The target is a pentapeptide repeat-containing protein from an unclassified Leptolyngbya.

Target sequence: MTRLPMTGSAEAIAQQKAQKLLQIYGSGRKTFSTAKLVKGHLHVRSPNLEGVILRNAYLADIGLMGSNLAQAVLDGSNLGRADLSETNLMQASFIQANLSKANLNRANLREACLQGADLTDASLKGADLSYANLEGAILDIEMLSTANLYQAILPDGSVHP

Starting binder: DAETAISILFALLSILKDPPAEDLKEAKELLEYIMEKYKDSTSKNAKQIRSIAEHIMEQIEEIEKKQ

Here is the predicted structure of the unmutated complex.
């Protein structure tokens, strides 16, 4: 690990602290996740977000395309307009979350908990919602036309064949 | 900058799902630094950063209670 400069710049201090975190907690990792701004929105690539807990978090407009968020707990979080395309969200929980206008195309939502979630104007093209629970979710049923709904609980509480 | 801050926060989320045996003082100090840096910003990215940092701090506190 290269020693950071001893100067007082805020960026040098932050880099020094991040390097120390990797030394203490990183288990041999050379870097943390990466992020970049794309049209003013943060897009993040992280090694593995399985099981992370982010209840009631403000995540509007965030990009997490292709991320592994299996079993993540995002209850009550604001994910409006988020890019969650191609994510693994198997068994993730979005109870009462705001997913309005989110991109969930081709996401794996098998067994996900979406009770009471706001999916207004979200996109679910090619999503796998097998066994998911959509009871009380807000959505236009036409949004589900290309999704896999095998044994999903629909917004009205009925089970899709 | 915002890119660096958010990448650190998501790395911490990933690390804390399998909490380390070491004390979490350095993580808490970095979180406090990030929250202070963005405390007065009204930008959307700063709101994300503060929200995630606060959540991670709460998560650390829960881990410490179980120890």
């Amino acid at each position: 690990m290269t020693r950071l400069p001893m100067t007082g710049s805020a960026e040098a201090i932050a880099q020094q602290k991040a390097q120390k975190l990797l030394q203490i907690y990183g288990s041999g990792r050379k870097t943390f996740s990466t992020a970049k701004l794309v049209k003013g929105h943060l897009h993040v690539r992280s090694p593995n977000l399985e099981g992370v807990i982010l209840r009631n978090a403000y995540l509007a407009d965030i990009g997490l395309m292709g991320s592994n968020l299996a079993q993540a707990v995002l209850d009550g979080s604001n994910l409006g307009r988020a890019d969650l395309s191609e994510t693994n969200l198997m068994q993730a929980s979005f109870i009462q979350a705001n997913l309005s206008k989110a991109n969930l195309n081709r996401a794996n939502l098998r067994e996900a908990c979406l009770q009471g979630a706001d999916l207004t104007d979200a996109s679910l093209k090619g999503a796998d919602l097998s066994y998911a629970n959509l009871e009380g979710a807000i959505l236009d049923i036409e949004m589900l036309s290309t999704a896999n709904l095998y044994q999903a609980i629909l917004p009205d509480g009925s089970v899709h064949p | 900058d915002a890119e660096t801050a958010i990448s650190i926060l998501f790395a911490l989320l990933s690390i804390l799902k399998d909490p380390p045996a070491e004390d979490l003082k350095e993580a808490k100090e970095l979180l406090e630094y990030i929250m202070e840096k963005y405390k007065d910003s009204t930008s959307k990215n700063a709101k994300q950063i503060r929200s995630i940092a606060e959540h991670i701090m709460e998560q650390i506190e829960e881990i410490e209670k179980k120890q």

Every structure and outcome here is computed, and none is measured by experiment.

Q: In the binder's first helix, Ile15 rests against target Tyr25 and Phe32. What does p.Ile15Ala do?

A: It is expected to hurt, so the starting binder remains the working design. Alanine keeps Tyr25 but loses Phe32, probably because it is too short to span these aromatic rings.

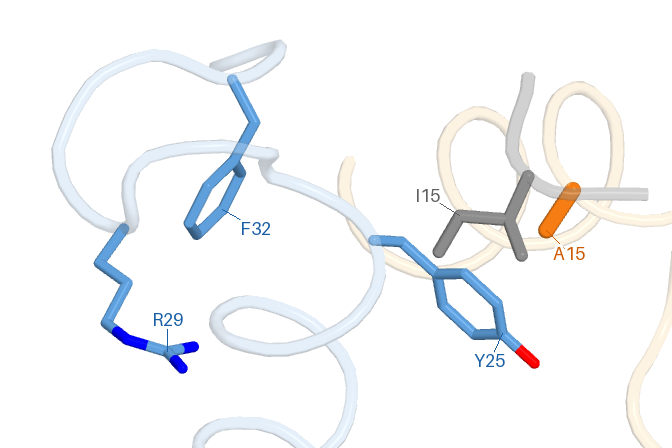
p.Ile15Ala near target Tyr25 and Phe32, with the old side chain gray, the new one orange and target residues blue. The close-ups each come from a single predicted structure, whose polar contacts are dashed; the text goes by what most predictions agree on, which may be fewer bonds.

Q: Lys44, in the binder's third helix, hydrogen-bonds to target His41, lies against Tyr58 and forms a salt bridge with Asp61. How does p.Lys44Leu fare?

A: This replacement is expected to hurt and is dropped. Leucine touches Tyr58 and Asp61 but can make neither polar bond, which likely explains the loss.

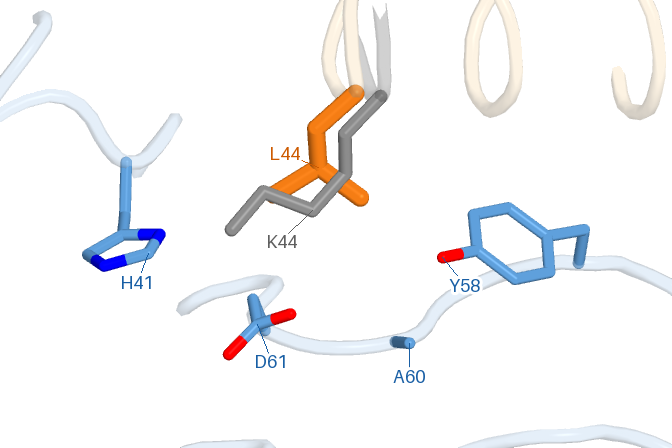
p.Lys44Leu with target His41, Tyr58 and Asp61.

Q: What about p.Ile6Gln, where the binder's first helix meets target Leu42 and Val44?

A: The candidate is expected to hurt and is set aside. Glutamine only grazes target Ile62, the binder shifts, and its Glu3 loses hold of target Ala35 through Leu37. A polar amide seems ill suited to this greasy patch.

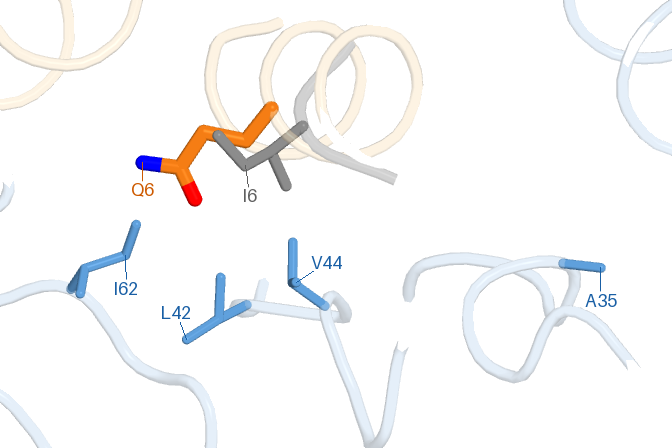
p.Ile6Gln with target Leu42, Val44 and Ile62.

Q: A turn along, binder Phe10 sits among target Val44, Leu49, Ile62 and Leu64. What follows from p.Phe10Tyr?

A: It is expected to hurt badly and is discarded. The binder can no longer be placed reliably. The hydrophobic pocket may offer neither room nor a partner for the added hydroxyl.

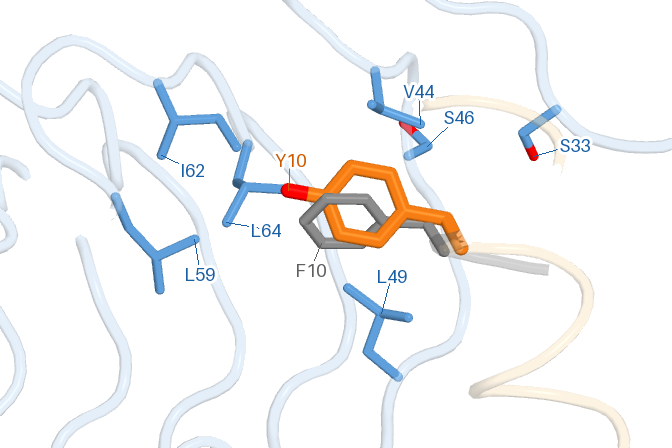
p.Phe10Tyr among target Val44, Leu49, Ile62 and Leu64.

Q: Binder Leu24, in a loop, touches target Tyr25, while third-helix Asn45 contacts target Leu42 and hydrogen-bonds to the Gly40 backbone. What happens with p.Leu24Ile + p.Asn45Leu?

A: The pair is expected to hurt considerably, and neither is kept. Ile24 has no lasting contact, and Leu45 meets target Leu37 and Leu42 but forfeits the hydrogen bond. Either loss could be responsible.

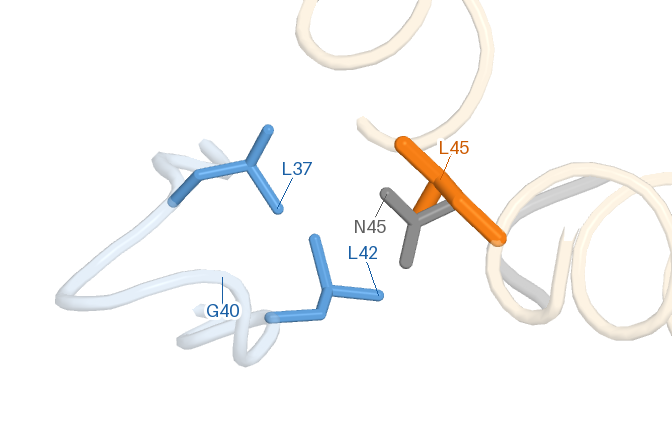
p.Asn45Leu with target Leu37, Gly40 and Leu42.

Q: Lys17, in the binder's first helix, hydrogen-bonds to target Asn48. How does p.Lys17Asn compare?

A: It is expected to hurt, so lysine stays. Asparagine instead bonds to the target's Glu50 backbone and touches Val52, while binder Pro20 and Leu24 lose target Tyr25. The new contacts apparently fail to compensate.

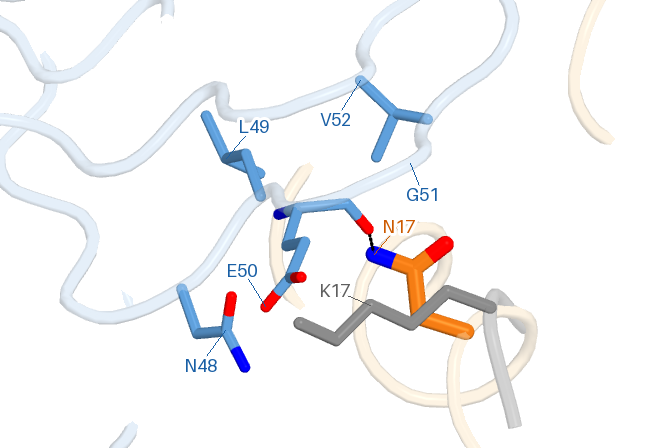
p.Lys17Asn with target Asn48, Glu50 and Val52.

Q: In the third helix, binder His55 leans on target Leu54. What is the effect of p.His55Ile?

A: This replacement is expected to help and enters the working design. Isoleucine keeps Leu54 and adds target Ala57. A branched hydrocarbon probably matches these nonpolar neighbours better than a polar ring does.

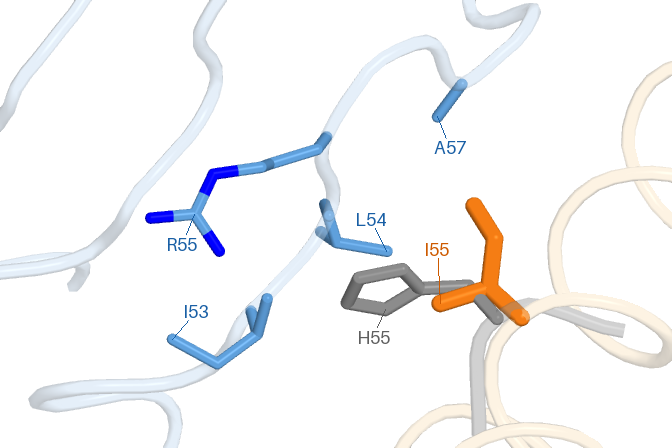
p.His55Ile with target Leu54 and Ala57.

Q: Binder Phe10 now contacts target Val44, Leu49 and Leu64. What does p.Phe10Lys do?

A: It is expected to hurt severely and is rejected. As with tyrosine, no dependable placement emerges, suggesting that the pocket resists polar groups, charged or not.

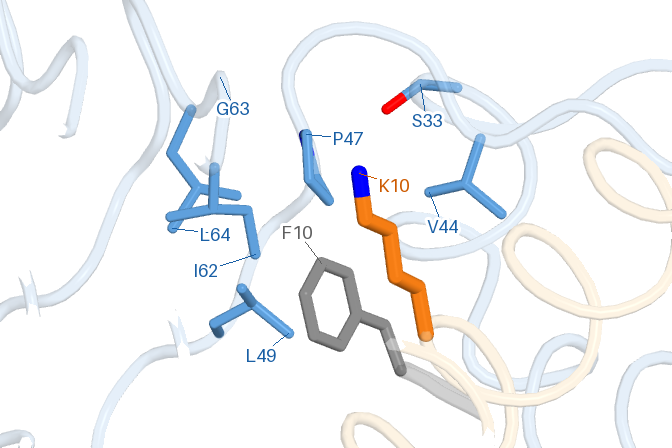
p.Phe10Lys among target Val44, Leu49 and Leu64.

Q: Ser14, in the binder's first helix, touches target Asn48 and hydrogen-bonds to its backbone. How does p.Ser14Arg fare?

A: Little difference is expected, and serine stays. Arginine still touches Asn48, but loses the bond and approaches the like-charged target Arg29. New contacts elsewhere may offset these drawbacks.

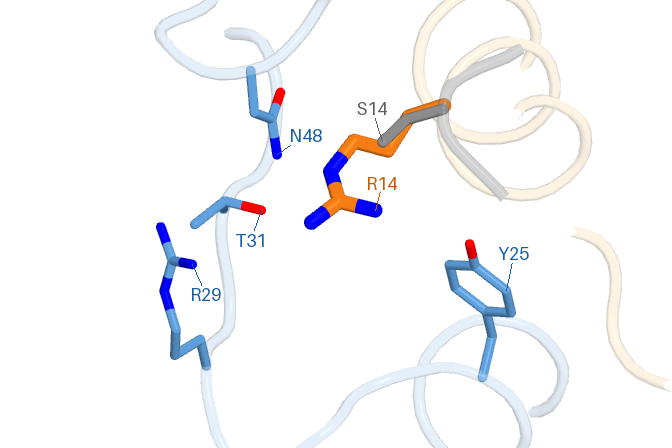
p.Ser14Arg with target Arg29 and Asn48.

Q: First-helix Ala11 touches target Tyr25, and third-helix Gln59 hydrogen-bonds to the target's Ile53 backbone. What comes of p.Ala11Gly + p.Gln59Ala?

A: The candidate is expected to be neutral and is not adopted. Gly11 only brushes target Phe32 and Ser33, and Ala59 makes no consistent contact. Neither original contact appears essential.

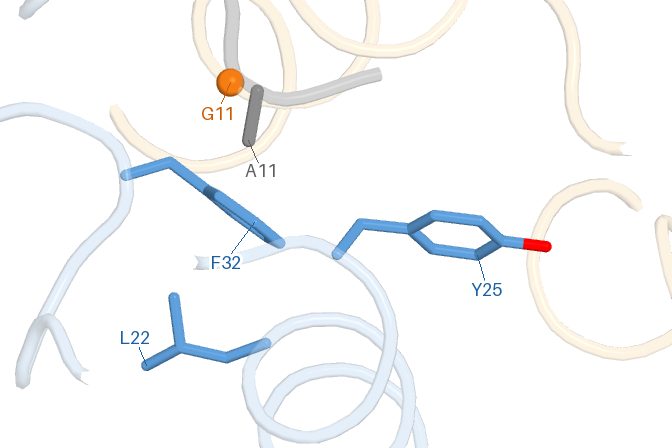
p.Ala11Gly near target Tyr25 and Phe32.

Q: In the binder's second helix, Glu26 and Glu29 form salt bridges with target Lys20 and Lys17, respectively. What about p.Glu26Met + p.Glu29Gln?

A: They are expected neither to help nor to hurt, so both glutamates remain. Met26 lies along target Lys17, Lys20 and Leu21, and Gln29 hydrogen-bonds to Lys17. These contacts plausibly stand in for the charge pairs.

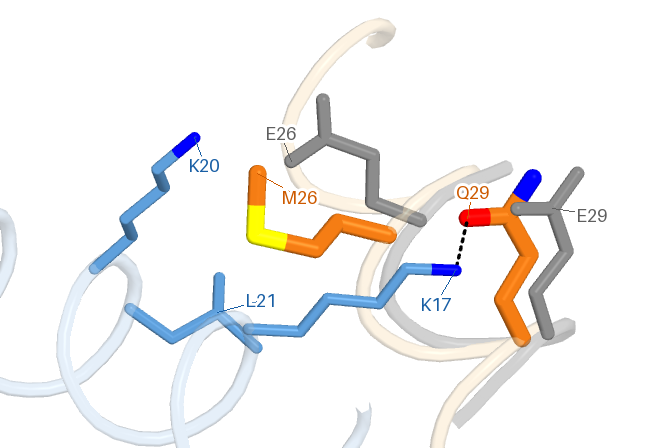
p.Glu26Met + p.Glu29Gln with target Lys17, Lys20 and Leu21.

Q: Gln48, in the binder's third helix, rests on target Tyr58 and hydrogen-bonds to the Ala60 backbone. What does p.Gln48Asp do?

A: It is expected to hurt a great deal and is dropped. Aspartate keeps only Tyr58, and binder Asn45 loses its bond to target Gly40. A negative charge is probably costly near the target's hydrophobic side chains and Asp61.

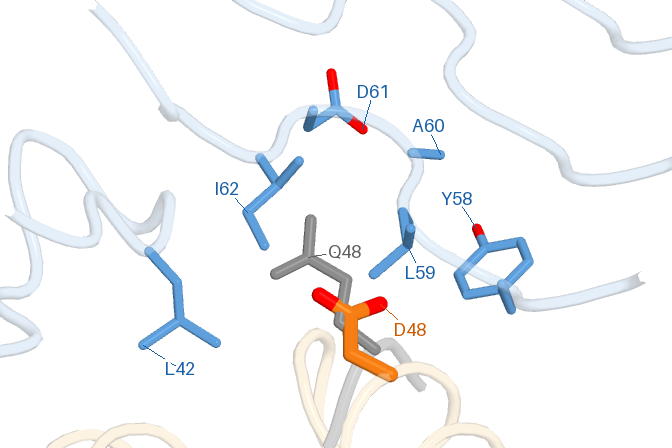
p.Gln48Asp with target Tyr58, Ala60 and Asp61.

Q: How does p.Gln48Ile fare at that same spot beside target Tyr58 and Ala60?

A: Isoleucine is expected to help, and the working design takes it on. It also gives up the hydrogen bond, but contacts target Leu59 and Ile62 as well as Tyr58. Nonpolar packing seems to repay the loss.

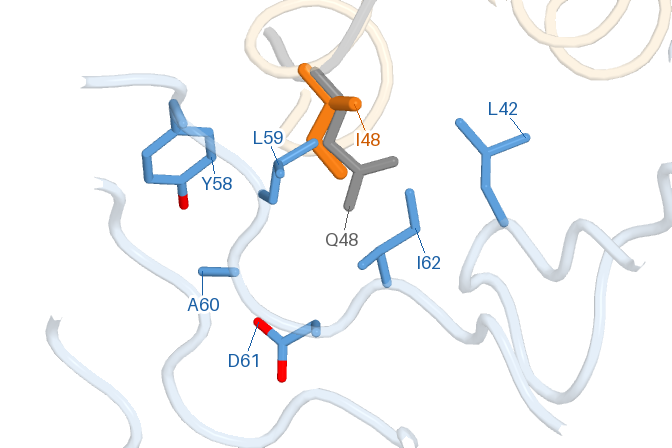
p.Gln48Ile with target Tyr58, Leu59 and Ile62.

Q: The backbone of binder Asp1, at the chain's tip, hydrogen-bonds to target Glu11, and binder Ile48 contacts target Tyr58, Leu59 and Ile62. What follows from p.Asp1Asn + p.Ile48Gln?

A: No clear change is expected, so the working design stands. Asn1 has no stable contact, and Gln48 regains the bond to target Ala60. The contacts do not explain why undoing the earlier gain costs nothing evident. Asn1 may compensate, or isoleucine's advantage may be fragile.

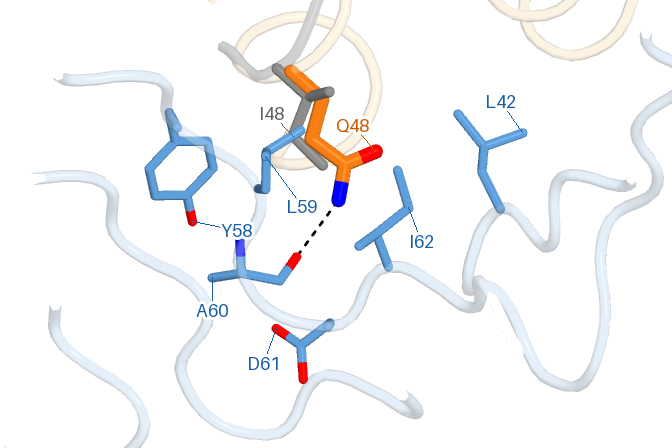
p.Ile48Gln with target Tyr58, Leu59, Ala60 and Ile62.

Q: First-helix Glu3 lies against target Ala35, Lys36 and Leu37, hydrogen-bonding to the Leu37 backbone, while second-helix Ala27 grazes target Leu21. What happens with p.Glu3Phe + p.Ala27Arg?

A: This candidate is expected to hurt greatly and is discarded. Phe3 keeps the packing without the bond, and Arg27 finds no steady partner. The lost bond or added positive charge near the target's lysines could be to blame, but neither replacement is tested alone.

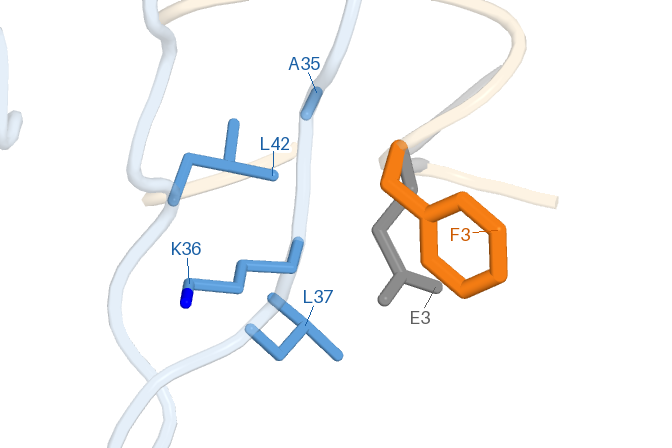
p.Glu3Phe with target Ala35, Lys36 and Leu37.

Q: In the third helix, binder Lys47 lies on target Tyr58. How does p.Lys47Arg compare?

A: The expected effect is negligible, and lysine is retained. Arginine makes the same contact, so either long, positive side chain seems to serve.

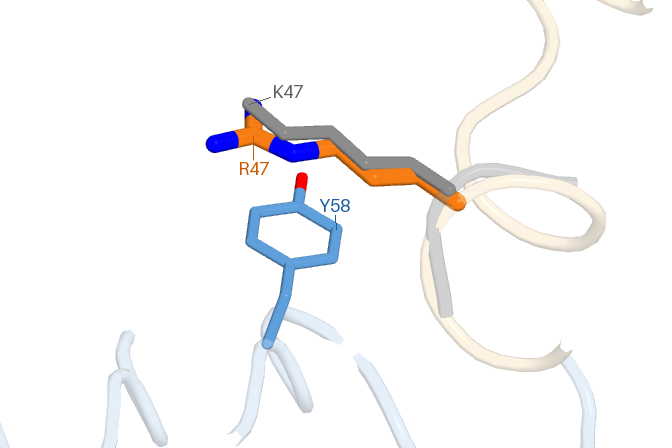
p.Lys47Arg with target Tyr58.

Q: First-helix Thr4 skims target Glu11 and Gln15, and second-helix Leu30 sits against target Ala14, Lys17 and Ala18. What comes of p.Thr4Glu + p.Leu30Ser?

A: Together they are expected to help, and both join the working design. Glu4 contacts target Ala14 and forms a salt bridge with Lys17, which binder Glu26 gives up. Ser30 only brushes target Leu21, while binder Ala11 and Leu12 gain target Ala18 and Leu21, respectively. The first helix may settle better against the target's helix, though neither replacement can be credited separately.

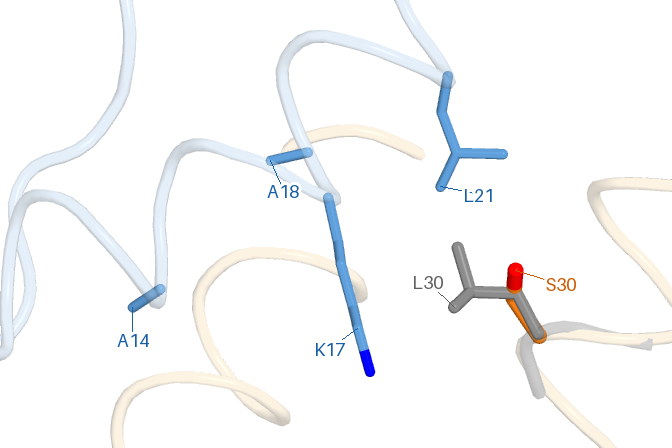
p.Leu30Ser with target Ala14, Lys17, Ala18 and Leu21.

The best design overall carries p.Thr4Glu + p.Leu30Ser + p.Gln48Ile + p.His55Ile. It is predicted to bind far better than the starting binder, with a confidently modelled interface.

Final binder: DAEEAISILFALLSILKDPPAEDLKEAKESLEYIMEKYKDSTSKNAKIIRSIAEIIMEQIEEIEKKQ

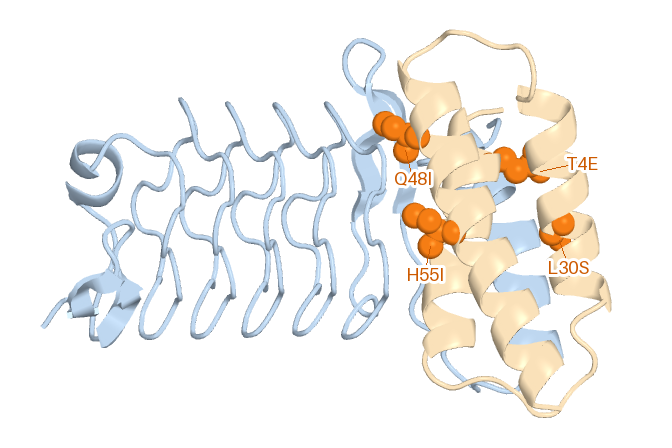
The whole final complex, with the target pale blue, the binder pale orange and the side chains that differ from the start as orange spheres.

Against this target, the predictions favor a hydrophobic core supplied by the binder's first and third helices. Binder Phe10 fills the pocket of target Val44, Leu49 and Leu64, Ile6 covers target Leu42 and Val44, and position 15 needs nonpolar bulk beside target Tyr25. Isoleucine suits binder position 55, against target Leu54 and Ala57, and less certainly position 48, against target Tyr58, Leu59 and Ile62.

Around that core, the predictions favor binder Lys44 paired with target Asp61, and binder Lys17 near target Asn48. Evidence from paired replacements tentatively supports keeping binder Glu3 and Asn45, and combining Glu4, opposite target Lys17, with Ser30. Binder positions 11, 14, 26, 29, 47 and 59 appear more forgiving. The choices predicted to weaken binding, and best avoided, include polar groups at 6 or 10, alanine at 15, asparagine at 17, leucine at 44 and aspartate at 48.